Substitutions in a minibinder against the 13 kDa ribonucleoprotein-associated protein

The starting design was an 81-residue minibinder that laid an acidic loop and two helices against its target, the eukaryotic 13 kDa ribonucleoprotein-associated protein. All structures and binding outcomes here were predicted in silico, and none was measured.

Target sequence: MSAPNPKAFPLADANLTNQILDLVQQAGQYKQLKKGANEATKTLNRGIAEFIVLTADTEPIEILLHLPLLCEDKNVPYVFVPSKTALGRACDVTRPVIACSVTTNEARELQSQIETIKRKIETLLI

Starting design: DDEFDDDELDDDDEMDQSPAGQIRVLRILRKLIVIVIRRAGRRARRSGSRLARRIWRRLIRLNREIIEVIDRVVAELEALQ

Predicted starting complex, target first:
Amino acid sequence: MSAPNPKAFPLADANLTNQILDLVQQAGQYKQLKKGANEATKTLNRGIAEFIVLTADTEPIEILLHLPLLCEDKNVPYVFVPSKTALGRACDVTRPVIACSVTTNEARELQSQIETIKRKIETLLI
Amino acid sequence: DDEFDDDELDDDDEMDQSPAGQIRVLRILRKLIVIVIRRAGRRARRSGSRLARRIWRRLIRLNREIIEVIDRVVAELEALQ
């Protein structure tokens, strides 16, 4: 990747990316993860999304860009990470994942970590 | 009312990758984008924040461009059938 795609905004730096991918992996273990752009769209429409992770190396990136608009409409934080391959590994699948949704859970076991990440993402959008 | 029935969206693992399946998915996405653009436009006009209005208007513009791309890709796929 010789230059970041300007449409992939906001882009997490390396440190935040690692924190996001760790939380995604934990969300999968708690069944608070939906994988894929269609599933992410559904979680936003249904009001169960806590935050959305997108990937900056998706080509064409335009297949993801309804998600930022829908996130703004629903007041849900969203962020791009650099690699769909890395996101796929965090989602515990052997294929790339271009987008995913970390969802609500009544048990709230991850809630503190989710709120921390949401605040960091919101700072990037300022 | 601008409501979208998301039951029309297949799960990502169930997607038909034939030209006909791709056209179906693109038309569903197009419908969603139109609805969300209308809602965002209304909210942008009501917002008191200049930054929020700039973000929404930027995203609306990008998504109108996506609608144009969708329409071109659907036309190309239909020509293959």

The binder's loop ran along the target helix bearing Asn38, Lys42, Asn45 and Arg46, with binder Asp6 and Asp7 paired to Arg46 and binder Asp11 to Lys42. The first binder helix covered target His66, Leu69 and Leu70 and formed salt bridges to target Asp73. The second lay across the target surface from Glu62 to Glu72 and also reached target Lys7.

The first mutant carried D10T, at a loop position whose backbone was hydrogen-bonded to target Asn38. With this substitution, the predicted association with the target seemed to hold. Threonine kept the bond, presumably because a backbone contact asks little of the side chain, although binder Asp12 lost contacts with target Asn38 and Glu39. The starting design remained the parent sequence.

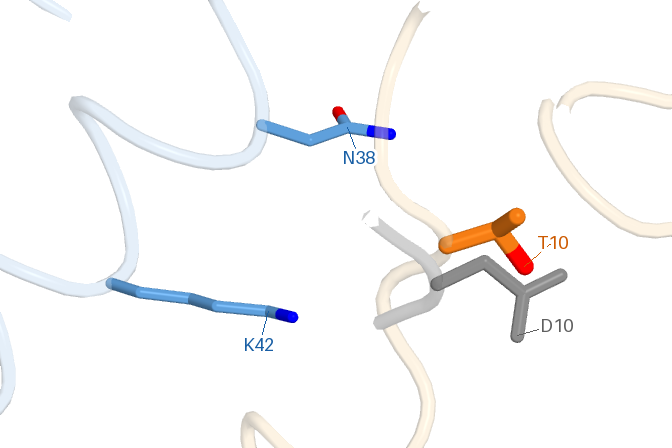
D10T beside target Asn38 and Lys42, with the old side chain gray, the new one orange and target residues blue. Only one of the repeated predictions is pictured each time, with dashes for its possible hydrogen bonds; the description keeps to bonds found in a majority of the models.

D6I/L9I changed binder Asp6, which touched target Lys42, Asn45 and Arg46, and binder Leu9, which lay against target Thr41 and Lys42. The modelled interface was likely about as good as that of the parent sequence, which was retained. Binder Ile6 rested on target Thr41, Lys42 and Asn45 without the aspartate's polar bonds, while Ile9 kept only its backbone bond to Lys42. A new salt bridge from binder Glu14 to target Lys42 may have offset the losses.

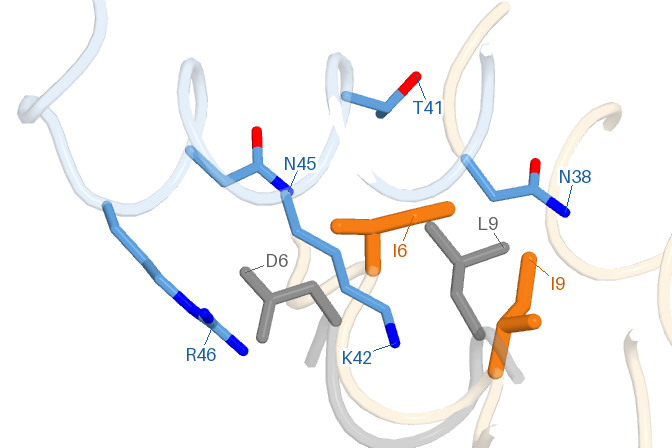
D6I/L9I with target Asn38, Thr41, Lys42, Asn45 and Arg46.

V25Y/V36L altered the binder's first helix, where Val25 had no stable partner and Val36 sat on target Leu69 and Leu70. This mutant's predicted affinity probably rose far above that of the parent sequence. Binder Tyr25 hydrogen-bonded to target Asn38, as did binder Asp12, and Leu36 kept the valine's partners. Tyrosine's reach and leucine's fuller cover of a hydrophobic patch could each have helped, but their effects were not separated. Both were carried forward.

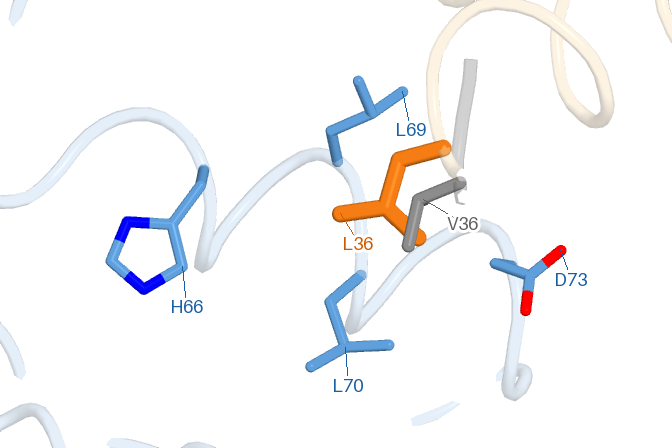
V36L with target His66, Leu69, Leu70 and Asp73.

D11H/I55Y replaced binder Asp11, which paired with target Lys42 close to Glu39, and binder Ile55, which leaned on target Glu72. The computed association seemed to deteriorate sharply, and the pair was dropped. Binder Tyr55 hydrogen-bonded to target Glu72 and Tyr78, but His11 made no lasting contact, and the loop lost bonds to target Asn45 and the bridge from binder Asp7 to target Arg46. Disruption of the loop may have outweighed the tyrosine's new bonds.

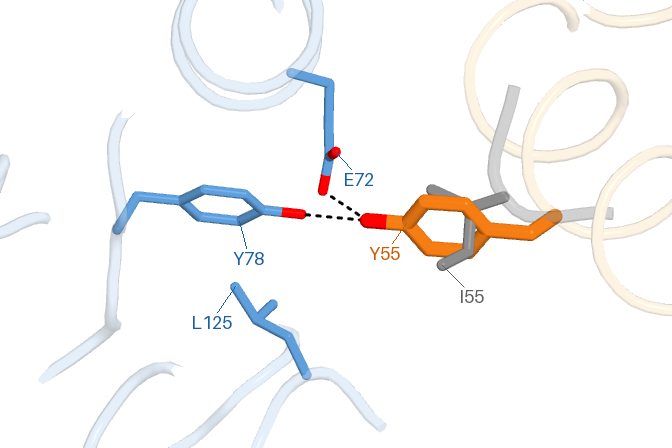
I55Y with target Glu72, Tyr78 and Leu125.

R58F/E65Y put aromatic rings on the binder's second helix, where Arg58 bonded to the backbone of target Pro6 and Glu65 paired with target Lys7. The modelled interface was likely worse than that of the parent sequence, so neither substitution was kept. Binder Phe58 only grazed target Pro6, and Tyr65 settled against target Glu62. That packing apparently did not repay the loss of polar links to the target's N-terminal loop.

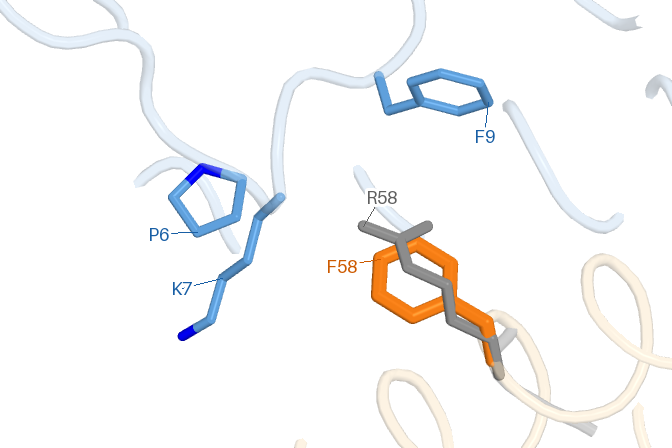
R58F with target Pro6, Lys7 and Phe9.

V69F enlarged a residue on the second helix that had no consistent contact with the target. Predicted affinity probably stayed level with that of the parent sequence. The ring reached target Pro60 and Glu62, but perhaps buried too little surface to matter. Valine was retained.

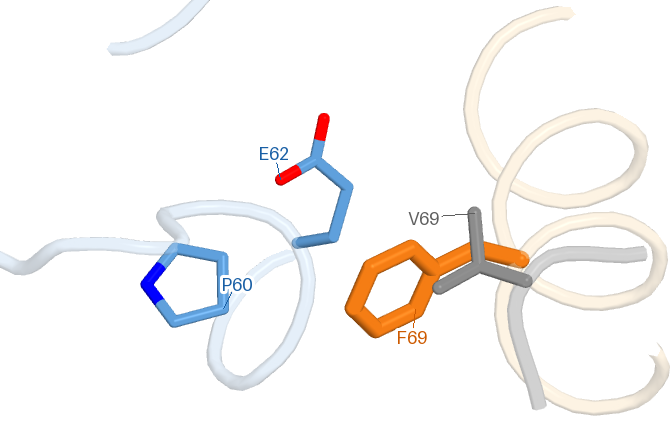
V69F with target Pro60 and Glu62.

D11Y/D12L removed neighboring charges from the binder's loop: Asp11 had paired with target Lys42, and Asp12 had nestled against target Gly36 while hydrogen-bonding to Ala37, Asn38 and Glu39. The predicted association seemed to weaken greatly, and the mutant was set aside. Binder Tyr11 found no stable partner, Leu12 made only a backbone bond to target Asn38, and binder Phe4 and Asp6 lost contacts too. The loop probably depended on one or both aspartates for its placement.

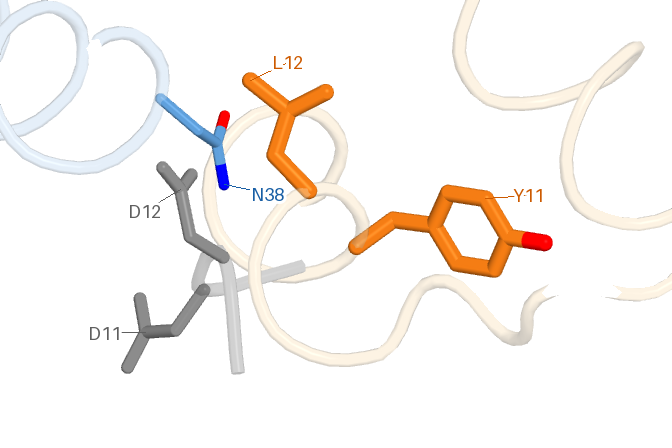
D11Y/D12L near target Asn38, with the old binder laid onto the new pose.

L9Q/D11N/I33M changed binder Leu9, which rested on target Asn38 and Thr41, binder Asp11, the partner of target Lys42, and binder Ile33, which touched target His66. The computed interface was likely far worse than that of the parent sequence, which stood. The mutant could not be placed reliably on the target, leaving no contacts to explain the result or single out a substitution.

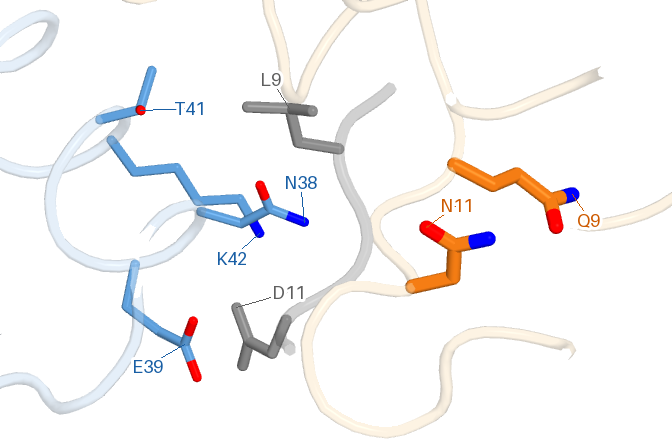
L9Q/D11N near target Asn38, Glu39, Thr41 and Lys42, with the mutant laid onto the earlier design's pose.

R43K/L59F/E65R involved both helices. Binder Arg43 had bonded to target Asp73, binder Leu59 had covered target Pro68, Leu69 and Glu72, and binder Glu65 had paired with target Lys7. Expected affinity probably sank far below that of the parent sequence, and the combination was dropped. Lys43 and Phe59 kept their predecessors' partners, whereas Arg65 lost hold of the target. Charge reversal near target Lys7 was a plausible cause, though the bulkier phenylalanine could also have contributed.

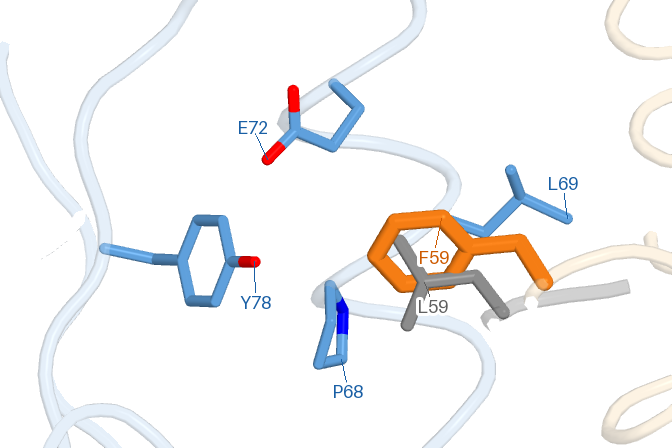
L59F with target Pro68, Leu69, Glu72 and Tyr78.

D6Q/R43Y replaced binder Asp6 and Arg43, which formed salt bridges to target Arg46 and Asp73, respectively. The modelled association seemed to deteriorate severely, so the parent sequence stood. Each new residue hydrogen-bonded to the same partner without pairing charges, and binder Asp7 also lost its bridge to target Arg46. Weaker electrostatic attraction may have been responsible, although the earlier isoleucine mutant had given up binder Asp6 at no evident cost.

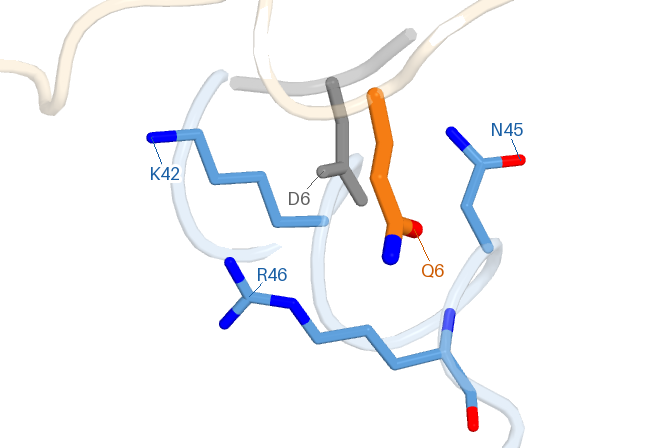
D6Q with target Lys42, Asn45 and Arg46.

D11Y/I33Q exchanged binder Asp11, beside target Glu39 and Lys42, and binder Ile33, on target His66. The predicted interface was likely much poorer than that of the parent sequence, and neither substitution was adopted. Binder Gln33 still touched target His66, while Tyr11 offered only a backbone bond to target Asn38. Binder Asp10 took over the bridge to target Lys42, and binder Asp7 lost its own to target Arg46, suggesting an unfavorable shift of the loop.

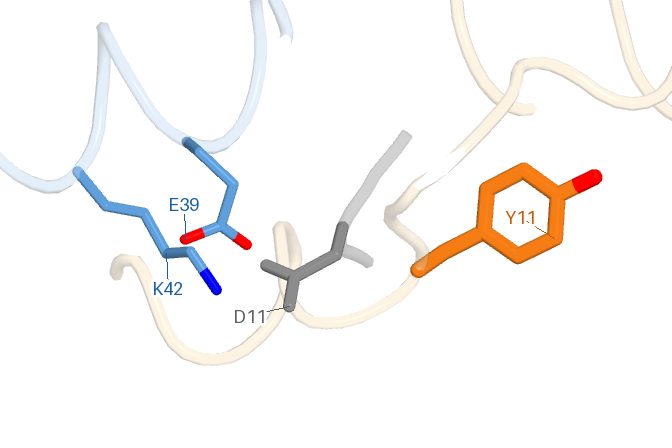
D11Y with target Glu39 and Lys42.

D12L alone replaced the binder aspartate that fitted against the target from Gly36 to Glu39. Predicted affinity probably fell far below that of the parent sequence, and aspartate stayed. Leucine merely leaned on target Asn38, while binder Phe4 lost its bond to target Asn45 and binder Asp6 its bridge to target Arg46. A small, acidic side chain at the start of this target helix probably helped position the whole loop.

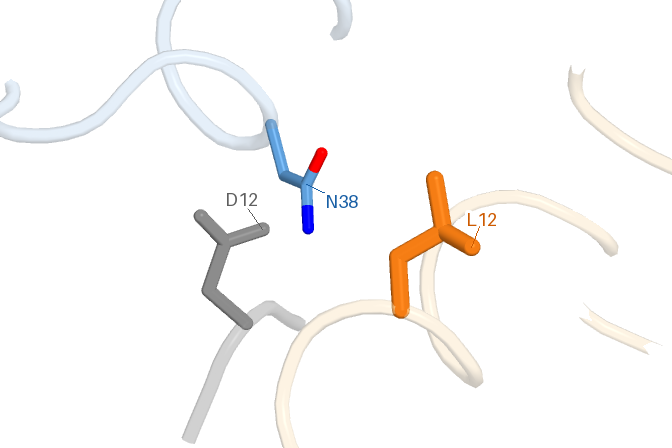
D12L near target Asn38, with the old binder laid onto the new pose.

W56L trimmed a tryptophan on the binder's second helix that spanned target Leu69, Glu72 and Asp73. With this substitution, the computed association seemed to improve. Leucine touched only target Glu72, and binder Arg43 moved from target Asp73 to the backbone of Glu72. Binder Asp6 and Leu9 also gained packing. The smaller residue may have let the binder settle more comfortably, and the mutant became the parent sequence.

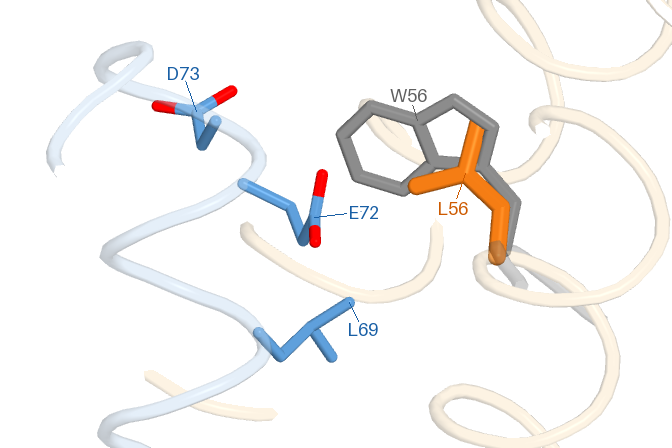
W56L with target Leu69, Glu72 and Asp73.

D10P placed proline where the binder's backbone bonded to target Asn38. The modelled interface was likely on a par with that of the parent sequence, which was kept. As with threonine, the backbone bond survived. Binder Ala40 gained contact with target Leu69 and binder Asp12 let go of target Asn38, suggesting that the aspartate's value did not rest on those particular bonds.

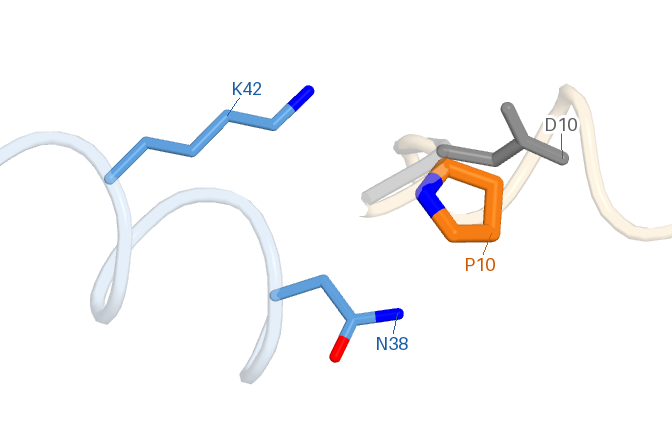
D10P with target Asn38 and Lys42.

D10P/R43K/I66A combined that proline with substitutions at binder Arg43, now bonded to target Asn75 and the Glu72 backbone, and binder Ile66, which lay on target Glu62 and Leu65. Predicted affinity probably rose above that of the parent sequence, and all three were carried forward. Binder Pro10 and Lys43 preserved the existing bonds, while Ala66 touched only target Glu62. Binder Leu32 and Leu36 gained contact with target His66, and binder Asn63 with target Leu65, although binder Ile33 left His66. Alanine may have made room for the helices to repack, but it was never tested alone.

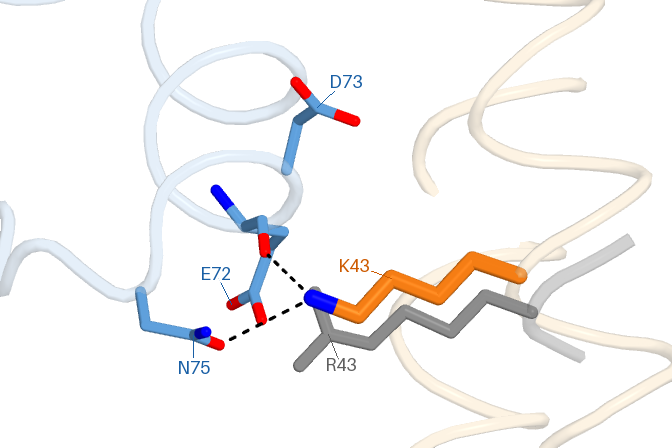
R43K with target Glu72, Asp73 and Asn75.

L9S/I55Y replaced binder Leu9, which lay against target Asn38 and Thr41, and binder Ile55, on target Glu72. The predicted association seemed to deteriorate, and the parent sequence was retained. Binder Tyr55 added contacts with target Phe9 and Tyr78, but Ser9 kept only the backbone bond to target Lys42. Hydrogen bonds from binder Asp6 to target Asn45 and binder Tyr25 to target Asn38 disappeared, so serine may have been too small to brace the loop.

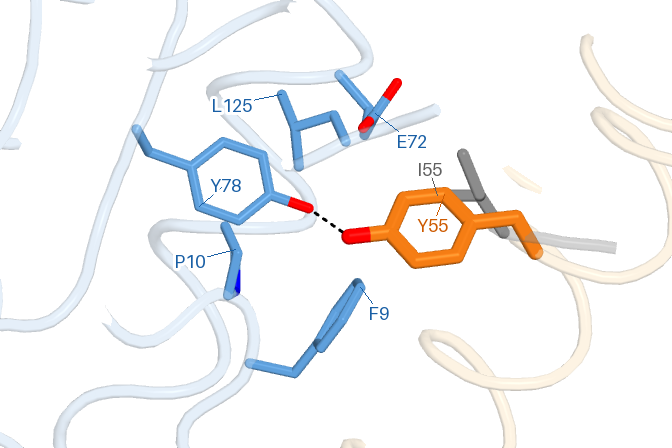
I55Y with target Phe9, Pro10, Glu72, Tyr78 and Leu125.

The best design overall carried D10P/V25Y/V36L/R43K/W56L/I66A. Its interface was modelled with confidence, and its predicted binding was far better than that of the start.

Final design: DDEFDDDELPDDDEMDQSPAGQIRYLRILRKLIVILIRRAGRKARRSGSRLARRILRRLIRLNREAIEVIDRVVAELEALQ

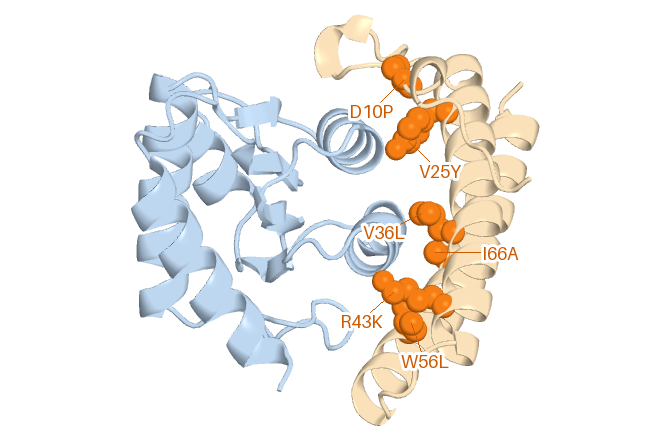
The final complex, with the target pale blue, the binder pale orange and side chains that differ from the start as orange spheres.

Against this target, the predictions favored an acidic loop, with binder Asp6 and Asp7 facing target Arg46, binder Asp11 facing target Lys42, and binder Asp12 beside target Gly36. Leucine at binder position 12 was very costly by itself, and every mutant lacking Asp11 fared far worse, though each carried other substitutions. Binder position 10 worked through its backbone and accepted threonine or proline. Position 9 appeared to need a hydrophobic side chain, since glutamine and serine occurred there only in poorer mutants.

On the binder's helices, the predictions favored Tyr25 reaching target Asn38 together with Leu36 on target His66, Leu69 and Leu70. Binder Leu29, Leu32, Leu59 and Asn63 completed the cover around that patch. Leucine was preferred to tryptophan at binder position 56, and Ala66 and Lys43 did well in combination with Pro10. Extra aromatic bulk on the second helix brought no predicted gain, either alone at position 69 or in combinations at 55, 58, 59 and 65. The predictions instead favored modest aliphatic side chains on that helix, with the polar links from binder Arg58 and Glu65 to target Pro6 and Lys7 left intact.